Mutations in an antibody Fv against a DUF86 domain-containing protein

Target, a DUF86 domain-containing protein from Euryarchaeota: MIHTHPIRSEKIRFLLSEIDLSLSIIQDNLPVTDDYDEFINLGLLKDGLYKRLEYILQSIFDICAILNRDLKLGVPMNDDDIIGNLVKSGYLDPEMGELLKDMKGLRNILVHQYGKINDVLVFDVLKTQLNDISAISEHLNRIISTNHS

Starting Fv, numbered sequentially along its heavy (H:) and light (L:) chains: VH: EVQLQESGPSLVKPSQTLSLTCSVTGDSITSQSWSWIRKFPGNKLEYMGYIDYSGITDYHPSLKSRISITRDTSKNQHYLQLSSVTTEDTATYYCANNKGDYWGEGTLVTVSA VL: DIVLTQSPATLSVTPGDSVSLSCRASQSVYHALHWYQQKSHESPRLLIKYISQRVSGIPSRFSGSGSGTDFTLSINSVETEDFGMYFCQQSLEWPFTFGGGTKLEIK

The two are predicted to dock like this:
């Protein structure tokens, strides 16, 4: 019989609190309207929104990597393995898995290709997908609650 | 603008089931997570449980054996059932979103013979 | 469960005074500490989220500070509409918990 290791919930809870704080900051600073011209003209605030989004996405993947290790889902060879292992094991539903794969692409652009960022794409994510990110954060917190020591 | 309203009986007898409805207008209940919170005499507030955007619930451990939170997305309502009530369940019951920026008006429920 | 201890239980002040309300957590809640106001016969009203983020529409005389386990709600120049109950609340760990409250009342 294989017993699950207890999840190192302190680090994951810290990362979840950082995600939730960053979502709150983005929501408070995002233009209320769907006005792309207002968004593109935010100047340094736009760079701050991009950095907060990058931090949220990286923190989510860090949590997923910790869960892979602590739940003994295997050592992922790449970010797709991290997501795939959680979906295959039932910890993420397939819709959350597909959303995370899309967000992996965005995170990679934000981290590695900042000068090539499509501002329209990021604006769309910020206007339409923050609730989905919040739901992922809540779901990850529930995994912690049901699997904590 | 999001608005929440609790409804249900104001008086419940011991051993019965307390049933409350939270009606949400101005947003879909599938857009976020919703909580039931109660305030006891003496100003103590307690999170009872919540239902998330996908319909999954989590409950306060002390209530887990007798609480149920459900929803009806077509009516944009979520529901609290608390079974086997005692006088210690006398409280004002609120529904709220998990972010805490929208609250219902609250409904006083008295458990008395 | 994370226990939040608020002090003082009651704070009697004259309008115009500046006050500080304390909330201490039994373990670190990182940034997941929020403040509510509840006036008589009203629902709780979120004032401050994530330690120090004032909610839209909340007067600038309200501010929050602190870290880890020790948190403060400050009200600069208390106004007559500020009298009522104040609760801290943590959202780090389920079940979410409230402090016991501080009653702010007129002297």

All structures and binding calls here came from predicted interfaces, and none was checked by experiment.

The first mutant had aspartate in place of H:Ser33 in CDR-H1 and tryptophan in place of L:Tyr50 in CDR-L2. Its predicted binding was far worse, so the starting design remained the incumbent. The serine had hydrogen-bonded to target Glu138, and the tyrosine had rested against target Asp20, Leu21 and Ser24, but the mutant could not be placed reliably. Charge repulsion at Glu138 or crowding by the larger ring could have been responsible.

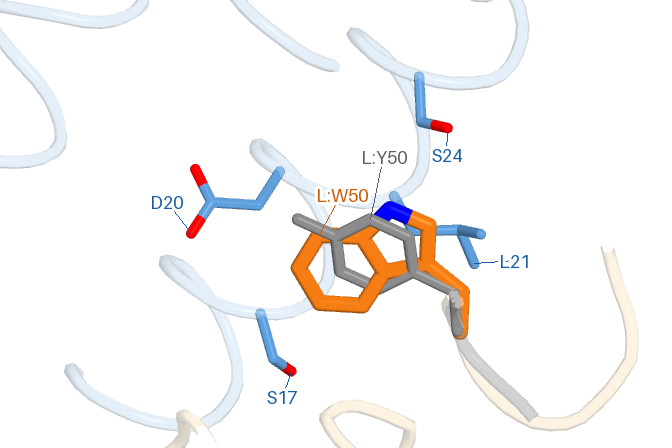
Tryptophan (orange) in place of L:Tyr50 (gray), overlaid on the earlier pose, with target Ser17, Asp20, Leu21 and Ser24 (blue). Here and below, any dashes link polar atoms that lie close in one sampled model; the discussion ignores those that don't recur across predictions.

For asparagine in place of L:Ala32 in CDR-L1, the call was that predicted binding went up. Alanine had made no lasting contact, whereas asparagine hydrogen-bonded to target Ser17 and Asp20 and sat against Ser17. L:Tyr30 and L:His31 also closed onto that serine, the histidine adding a backbone hydrogen bond. The amide apparently reached polar partners that a methyl group could not, settling the loop around them. This mutant became the incumbent.

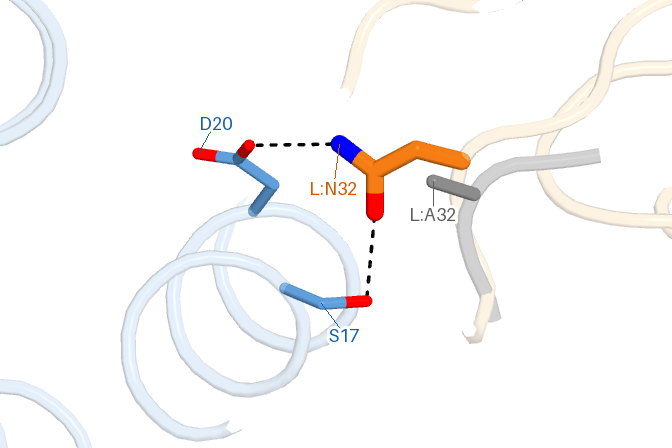
Asparagine in place of L:Ala32, with target Ser17 and Asp20.

Against the target, the mutant with leucine in place of H:Ile56 in CDR-H2 was predicted to perform on par with the incumbent. Isoleucine had only grazed target Arg142. Leucine made fuller contact, and H:Asp58 gained a salt bridge to the same arginine, but these additions brought no evident benefit and the mutation was dropped.

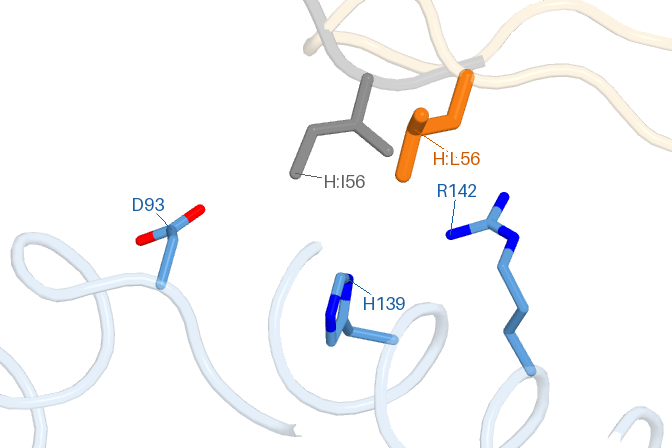
Leucine in place of H:Ile56, with target Asp93, His139 and Arg142.

Carrying glutamate in place of H:Asp101 in CDR-H3, the binder was expected to bind like the incumbent. Neither residue held a contact with the target, so lengthening the side chain while keeping its charge probably mattered little. A like-charge approach between H:Asp52 and target Glu138 disappeared without apparent gain. Aspartate stayed.

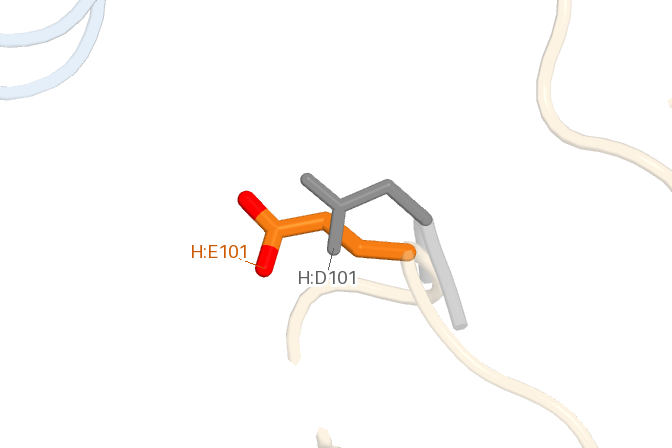
Glutamate in place of H:Asp101, with no target residue near enough to draw.

The binder with phenylalanine in place of L:His31 in CDR-L1 matched the incumbent in predicted binding. Both rings lay against target Ser17, Glu18 and Leu21, and the backbone hydrogen bond to Ser17 survived. Only the histidine's hydrogen bond to Glu18 went, which suggested that it was dispensable when another ring filled the space. Histidine was retained.

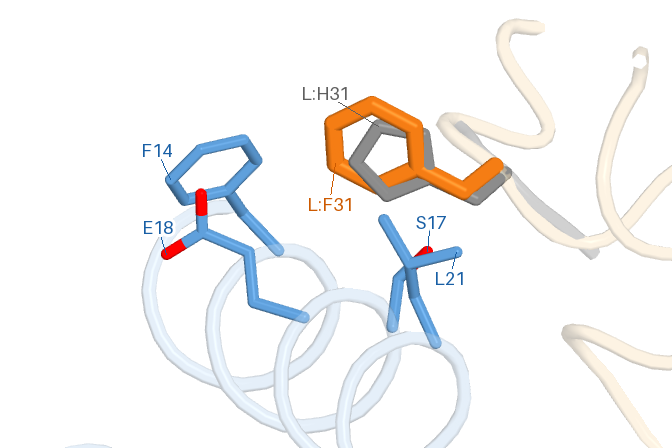
Phenylalanine in place of L:His31, with target Phe14, Ser17, Glu18 and Leu21.

Putting glutamate in place of H:Ser33 and serine in place of H:Lys99 in CDR-H3 was predicted to make binding much weaker. The original residues had hydrogen-bonded to target Glu138 and Gln27, respectively, and the mutant had no dependable bound arrangement. An acid facing Glu138 may have been repelled, and serine may have been too short to reach Gln27. The effects could not be separated, and neither mutation was kept.

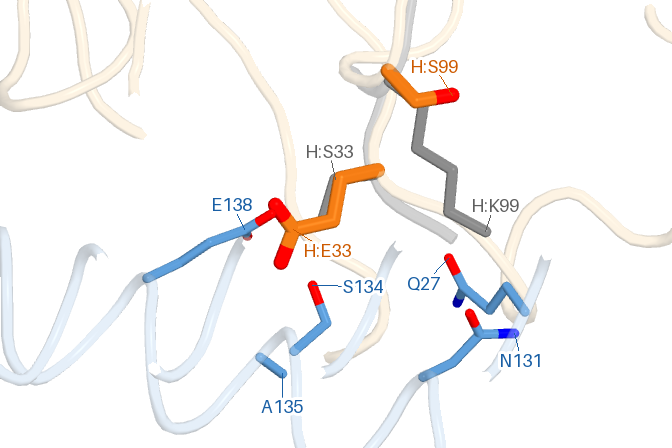
Serine in place of H:Lys99 and glutamate in place of H:Ser33, overlaid on the earlier pose, with target Gln27, Asn131, Ser134, Ala135 and Glu138.

With tryptophan in place of L:Leu92 in CDR-L3, the computed verdict was that binding worsened sharply. Leucine had leaned on target Arg13 while its backbone hydrogen-bonded to target Asn141. With tryptophan, no convincing complex emerged. The loss belonged to this mutation alone, plausibly because the rigid indole was too large for the space beside Arg13. Leucine stayed.

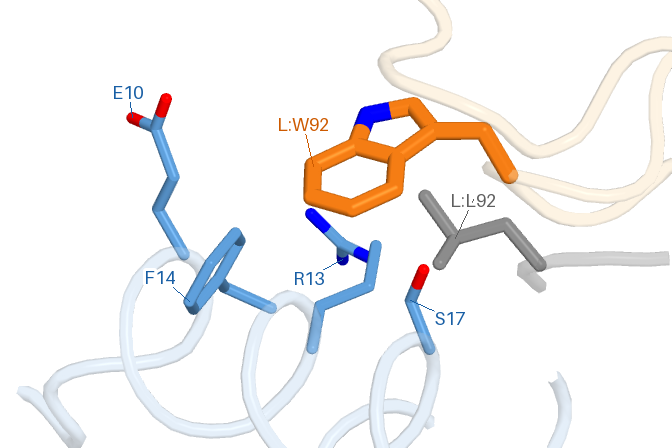
Tryptophan in place of L:Leu92, with target Glu10, Arg13, Phe14 and Ser17.

The call for leucine in place of L:Gln53 in CDR-L2 was a rise in predicted binding. Glutamine's hydrogen bond to target Ser24 gave way to light contact with Leu21, Ser24 and Ile25. A nonpolar side chain may have suited this partly hydrophobic stretch of helix, although such faint contacts hardly explained the gain. The mutation joined L:Asn32 in the incumbent.

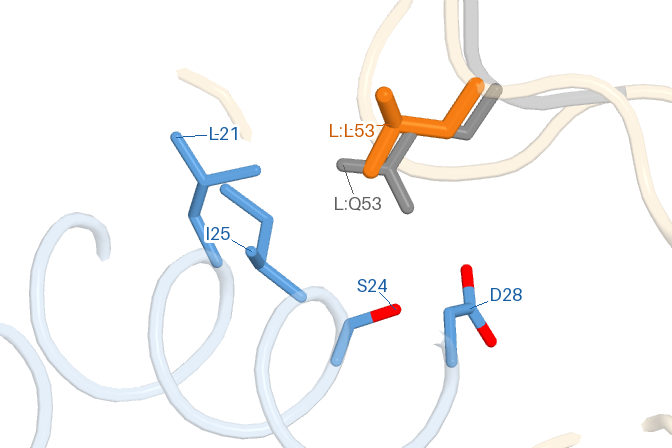
Leucine in place of L:Gln53, with target Leu21, Ser24, Ile25 and Asp28.

The mutant with isoleucine in place of both L:Leu53 and L:Leu92 performed about as well as the incumbent in the predictions. L:Ile53 brushed target Leu21, Ile25 and Asp28, no longer reaching Ser24. L:Ile92 preserved the contacts with target Arg13 and Asn141 and also met Ser17. Both sites seemed to tolerate a similarly sized aliphatic residue, but neither change was adopted.

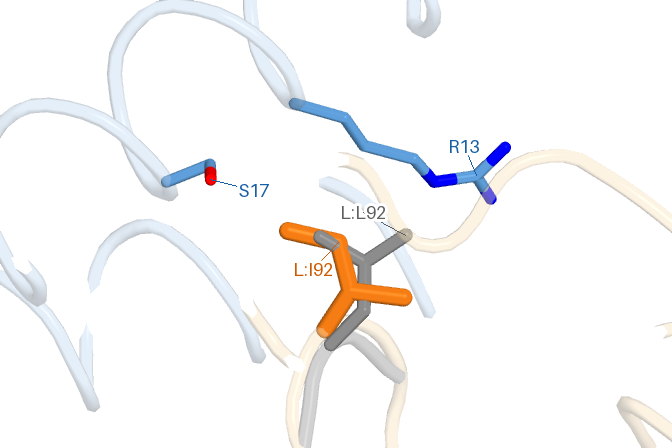
Isoleucine in place of L:Leu92, with target Arg13 and Ser17.

Carrying glutamate in place of H:Asp101 and phenylalanine in place of L:Leu33 in CDR-L1, the binder was predicted to bind better than the incumbent. Neither position had a stable target contact before or after. Elsewhere, H:Lys99 regained a hydrogen bond to target Gln27, and L:Tyr30 lost one to the backbone of target Glu10, leaving the gain largely unexplained. The glutamate alone had been neutral in an earlier incumbent, so an indirect effect of the phenylalanine or of the combination was possible. Both were carried forward.

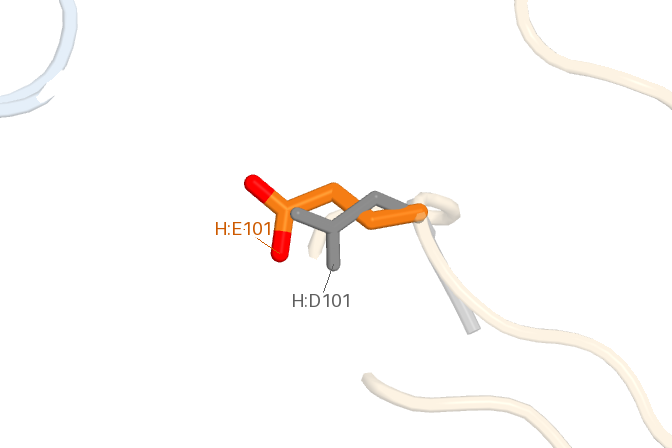
Glutamate in place of H:Asp101, with no target residue within drawing range.

The binder with leucine in place of L:Asn32 underperformed the incumbent by a wide margin in predicted binding. Leucine touched target Ser17 and Asp20 but could not hydrogen-bond to them. L:Tyr30 and L:His31 lost their hold on Ser17, although the tyrosine recovered its bond to the backbone of target Glu10. Since leucine and asparagine are similar in shape, the polar amide appeared to be what mattered. Asparagine was kept.

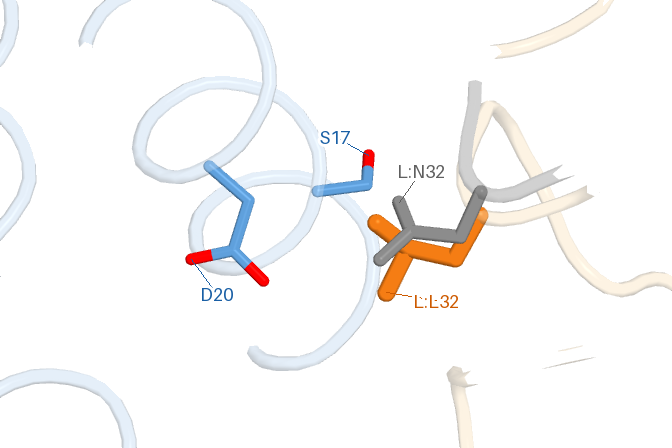
Leucine in place of L:Asn32, with target Ser17 and Asp20.

Introducing leucine in place of L:His31 and phenylalanine in place of L:Leu92 was expected to weaken binding greatly. L:Leu31 kept the histidine's contacts except the hydrogen bond to target Glu18. L:Phe92 still met target Arg13 but lost the backbone bond to Asn141, and L:Tyr30 came away from target Arg13 and Ser17. The earlier tryptophan result cast suspicion on the aromatic ring, though L:Leu31 was never tested alone. Both were discarded.

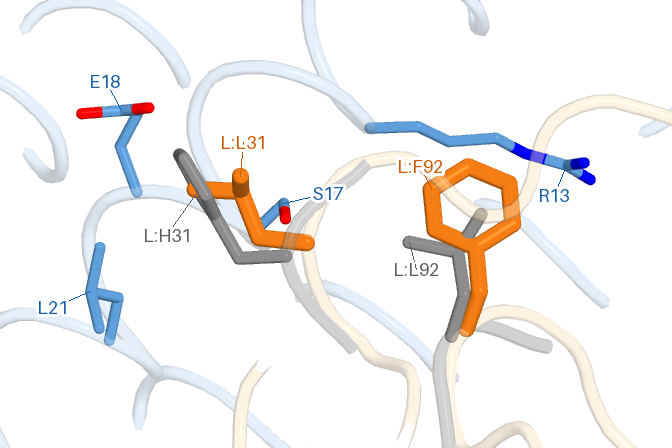
Leucine in place of L:His31 and phenylalanine in place of L:Leu92, with target Arg13, Ser17, Glu18 and Leu21.

For leucine in place of H:Ile56, now in the newer incumbent, the verdict was that predicted binding held steady. This time leucine, like isoleucine, only skimmed target Arg142. The salt bridge from H:Asp58 to that arginine appeared again, still without clear benefit, and the incumbent stood.

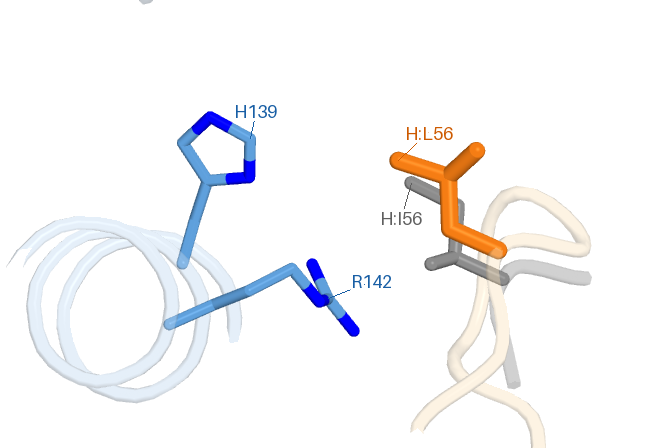
Leucine in place of H:Ile56, with target His139 and Arg142.

The call for aspartate in place of H:Ile56 was that predicted binding stayed flat. A glancing contact with target Arg142 became a salt bridge, H:Asp58 also paired with the arginine, and H:Asp52 no longer sat close to target Glu138. However, H:Lys99 lost its bond to target Gln27. That loss, or the cost of stripping water from charged groups, may have offset the gains. Isoleucine remained.

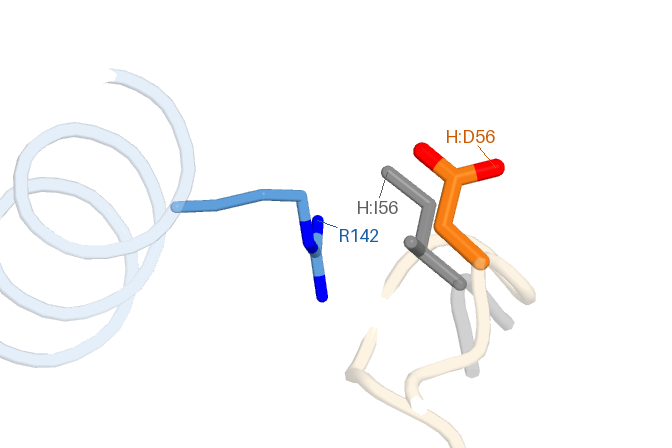
Aspartate in place of H:Ile56, with target Arg142.

Against the target, the mutant with asparagine in place of H:Ser33 and glutamine in place of L:Leu92 was predicted to perform worse than the incumbent. H:Asn33 scarcely met target Glu138, and L:Gln92 kept the backbone bond to target Asn141 but left Arg13. H:Asp52 lost its salt bridge to target Arg142, while L:His31 and L:Asn32 lost their hydrogen bonds to target Ser17. A new bond from H:Tyr53 to target Asp132 and closer contact between L:Asn32 and target Asp20 evidently did not compensate. Neither mutation could be singled out, and both were dropped.

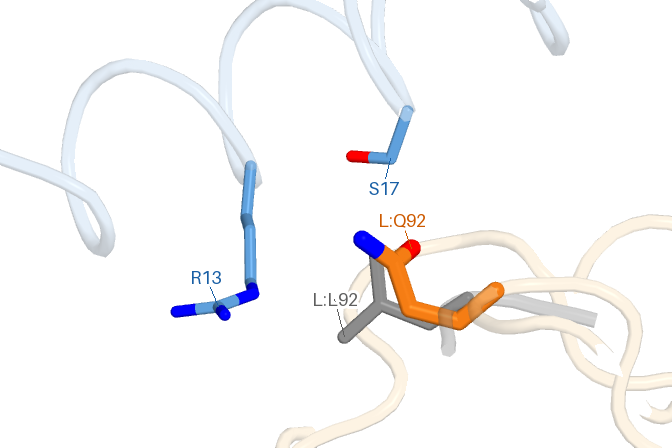
Glutamine in place of L:Leu92, with target Arg13 and Ser17.

The best design overall carried L:Asn32, L:Phe33, L:Leu53 and H:Glu101. Its interface was modelled with confidence, and its predicted binding was far better than that of the starting Fv.

Final sequence: VH: EVQLQESGPSLVKPSQTLSLTCSVTGDSITSQSWSWIRKFPGNKLEYMGYIDYSGITDYHPSLKSRISITRDTSKNQHYLQLSSVTTEDTATYYCANNKGEYWGEGTLVTVSA VL: DIVLTQSPATLSVTPGDSVSLSCRASQSVYHNFHWYQQKSHESPRLLIKYISLRVSGIPSRFSGSGSGTDFTLSINSVETEDFGMYFCQQSLEWPFTFGGGTKLEIK

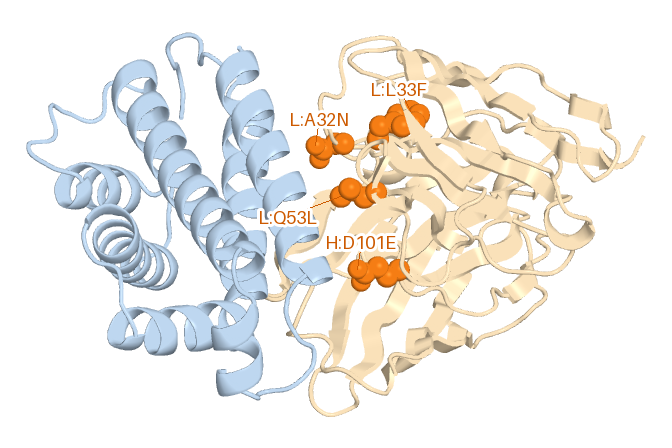
The final complex, with the target pale blue, the binder pale orange and side chains that differ from the start as orange spheres.

The predictions favored a light chain fitted closely to the target's helical surface from Glu10 to Asp28. The clearest preferences were for a hydrogen-bonding amide at L:32, facing target Ser17 and Asp20, and a medium aliphatic side chain at L:92, beside target Arg13. Leucine or isoleucine suited L:53, and histidine or phenylalanine suited L:31. Around them, L:Tyr30 and L:Tyr50 supplied aromatic packing, while L:Lys49 and L:Glu93 formed salt bridges with target Asp28 and Arg13. On the heavy chain, the best design kept small, polar H:Ser33 at target Glu138, H:Tyr50 and H:Asp52 at Arg142, H:Tyr53 at Ala135 and H:Lys99 at Gln27. L:Phe33 and H:Glu101 helped as a pair, apparently indirectly.

The predictions argued against a nonpolar residue at L:32 and a bulky aromatic at L:92. Acidic or larger residues at H:33 also looked unfavorable, though they were only tried alongside other mutations, and extra contacts with target Arg142 from H:56 offered no predicted advantage.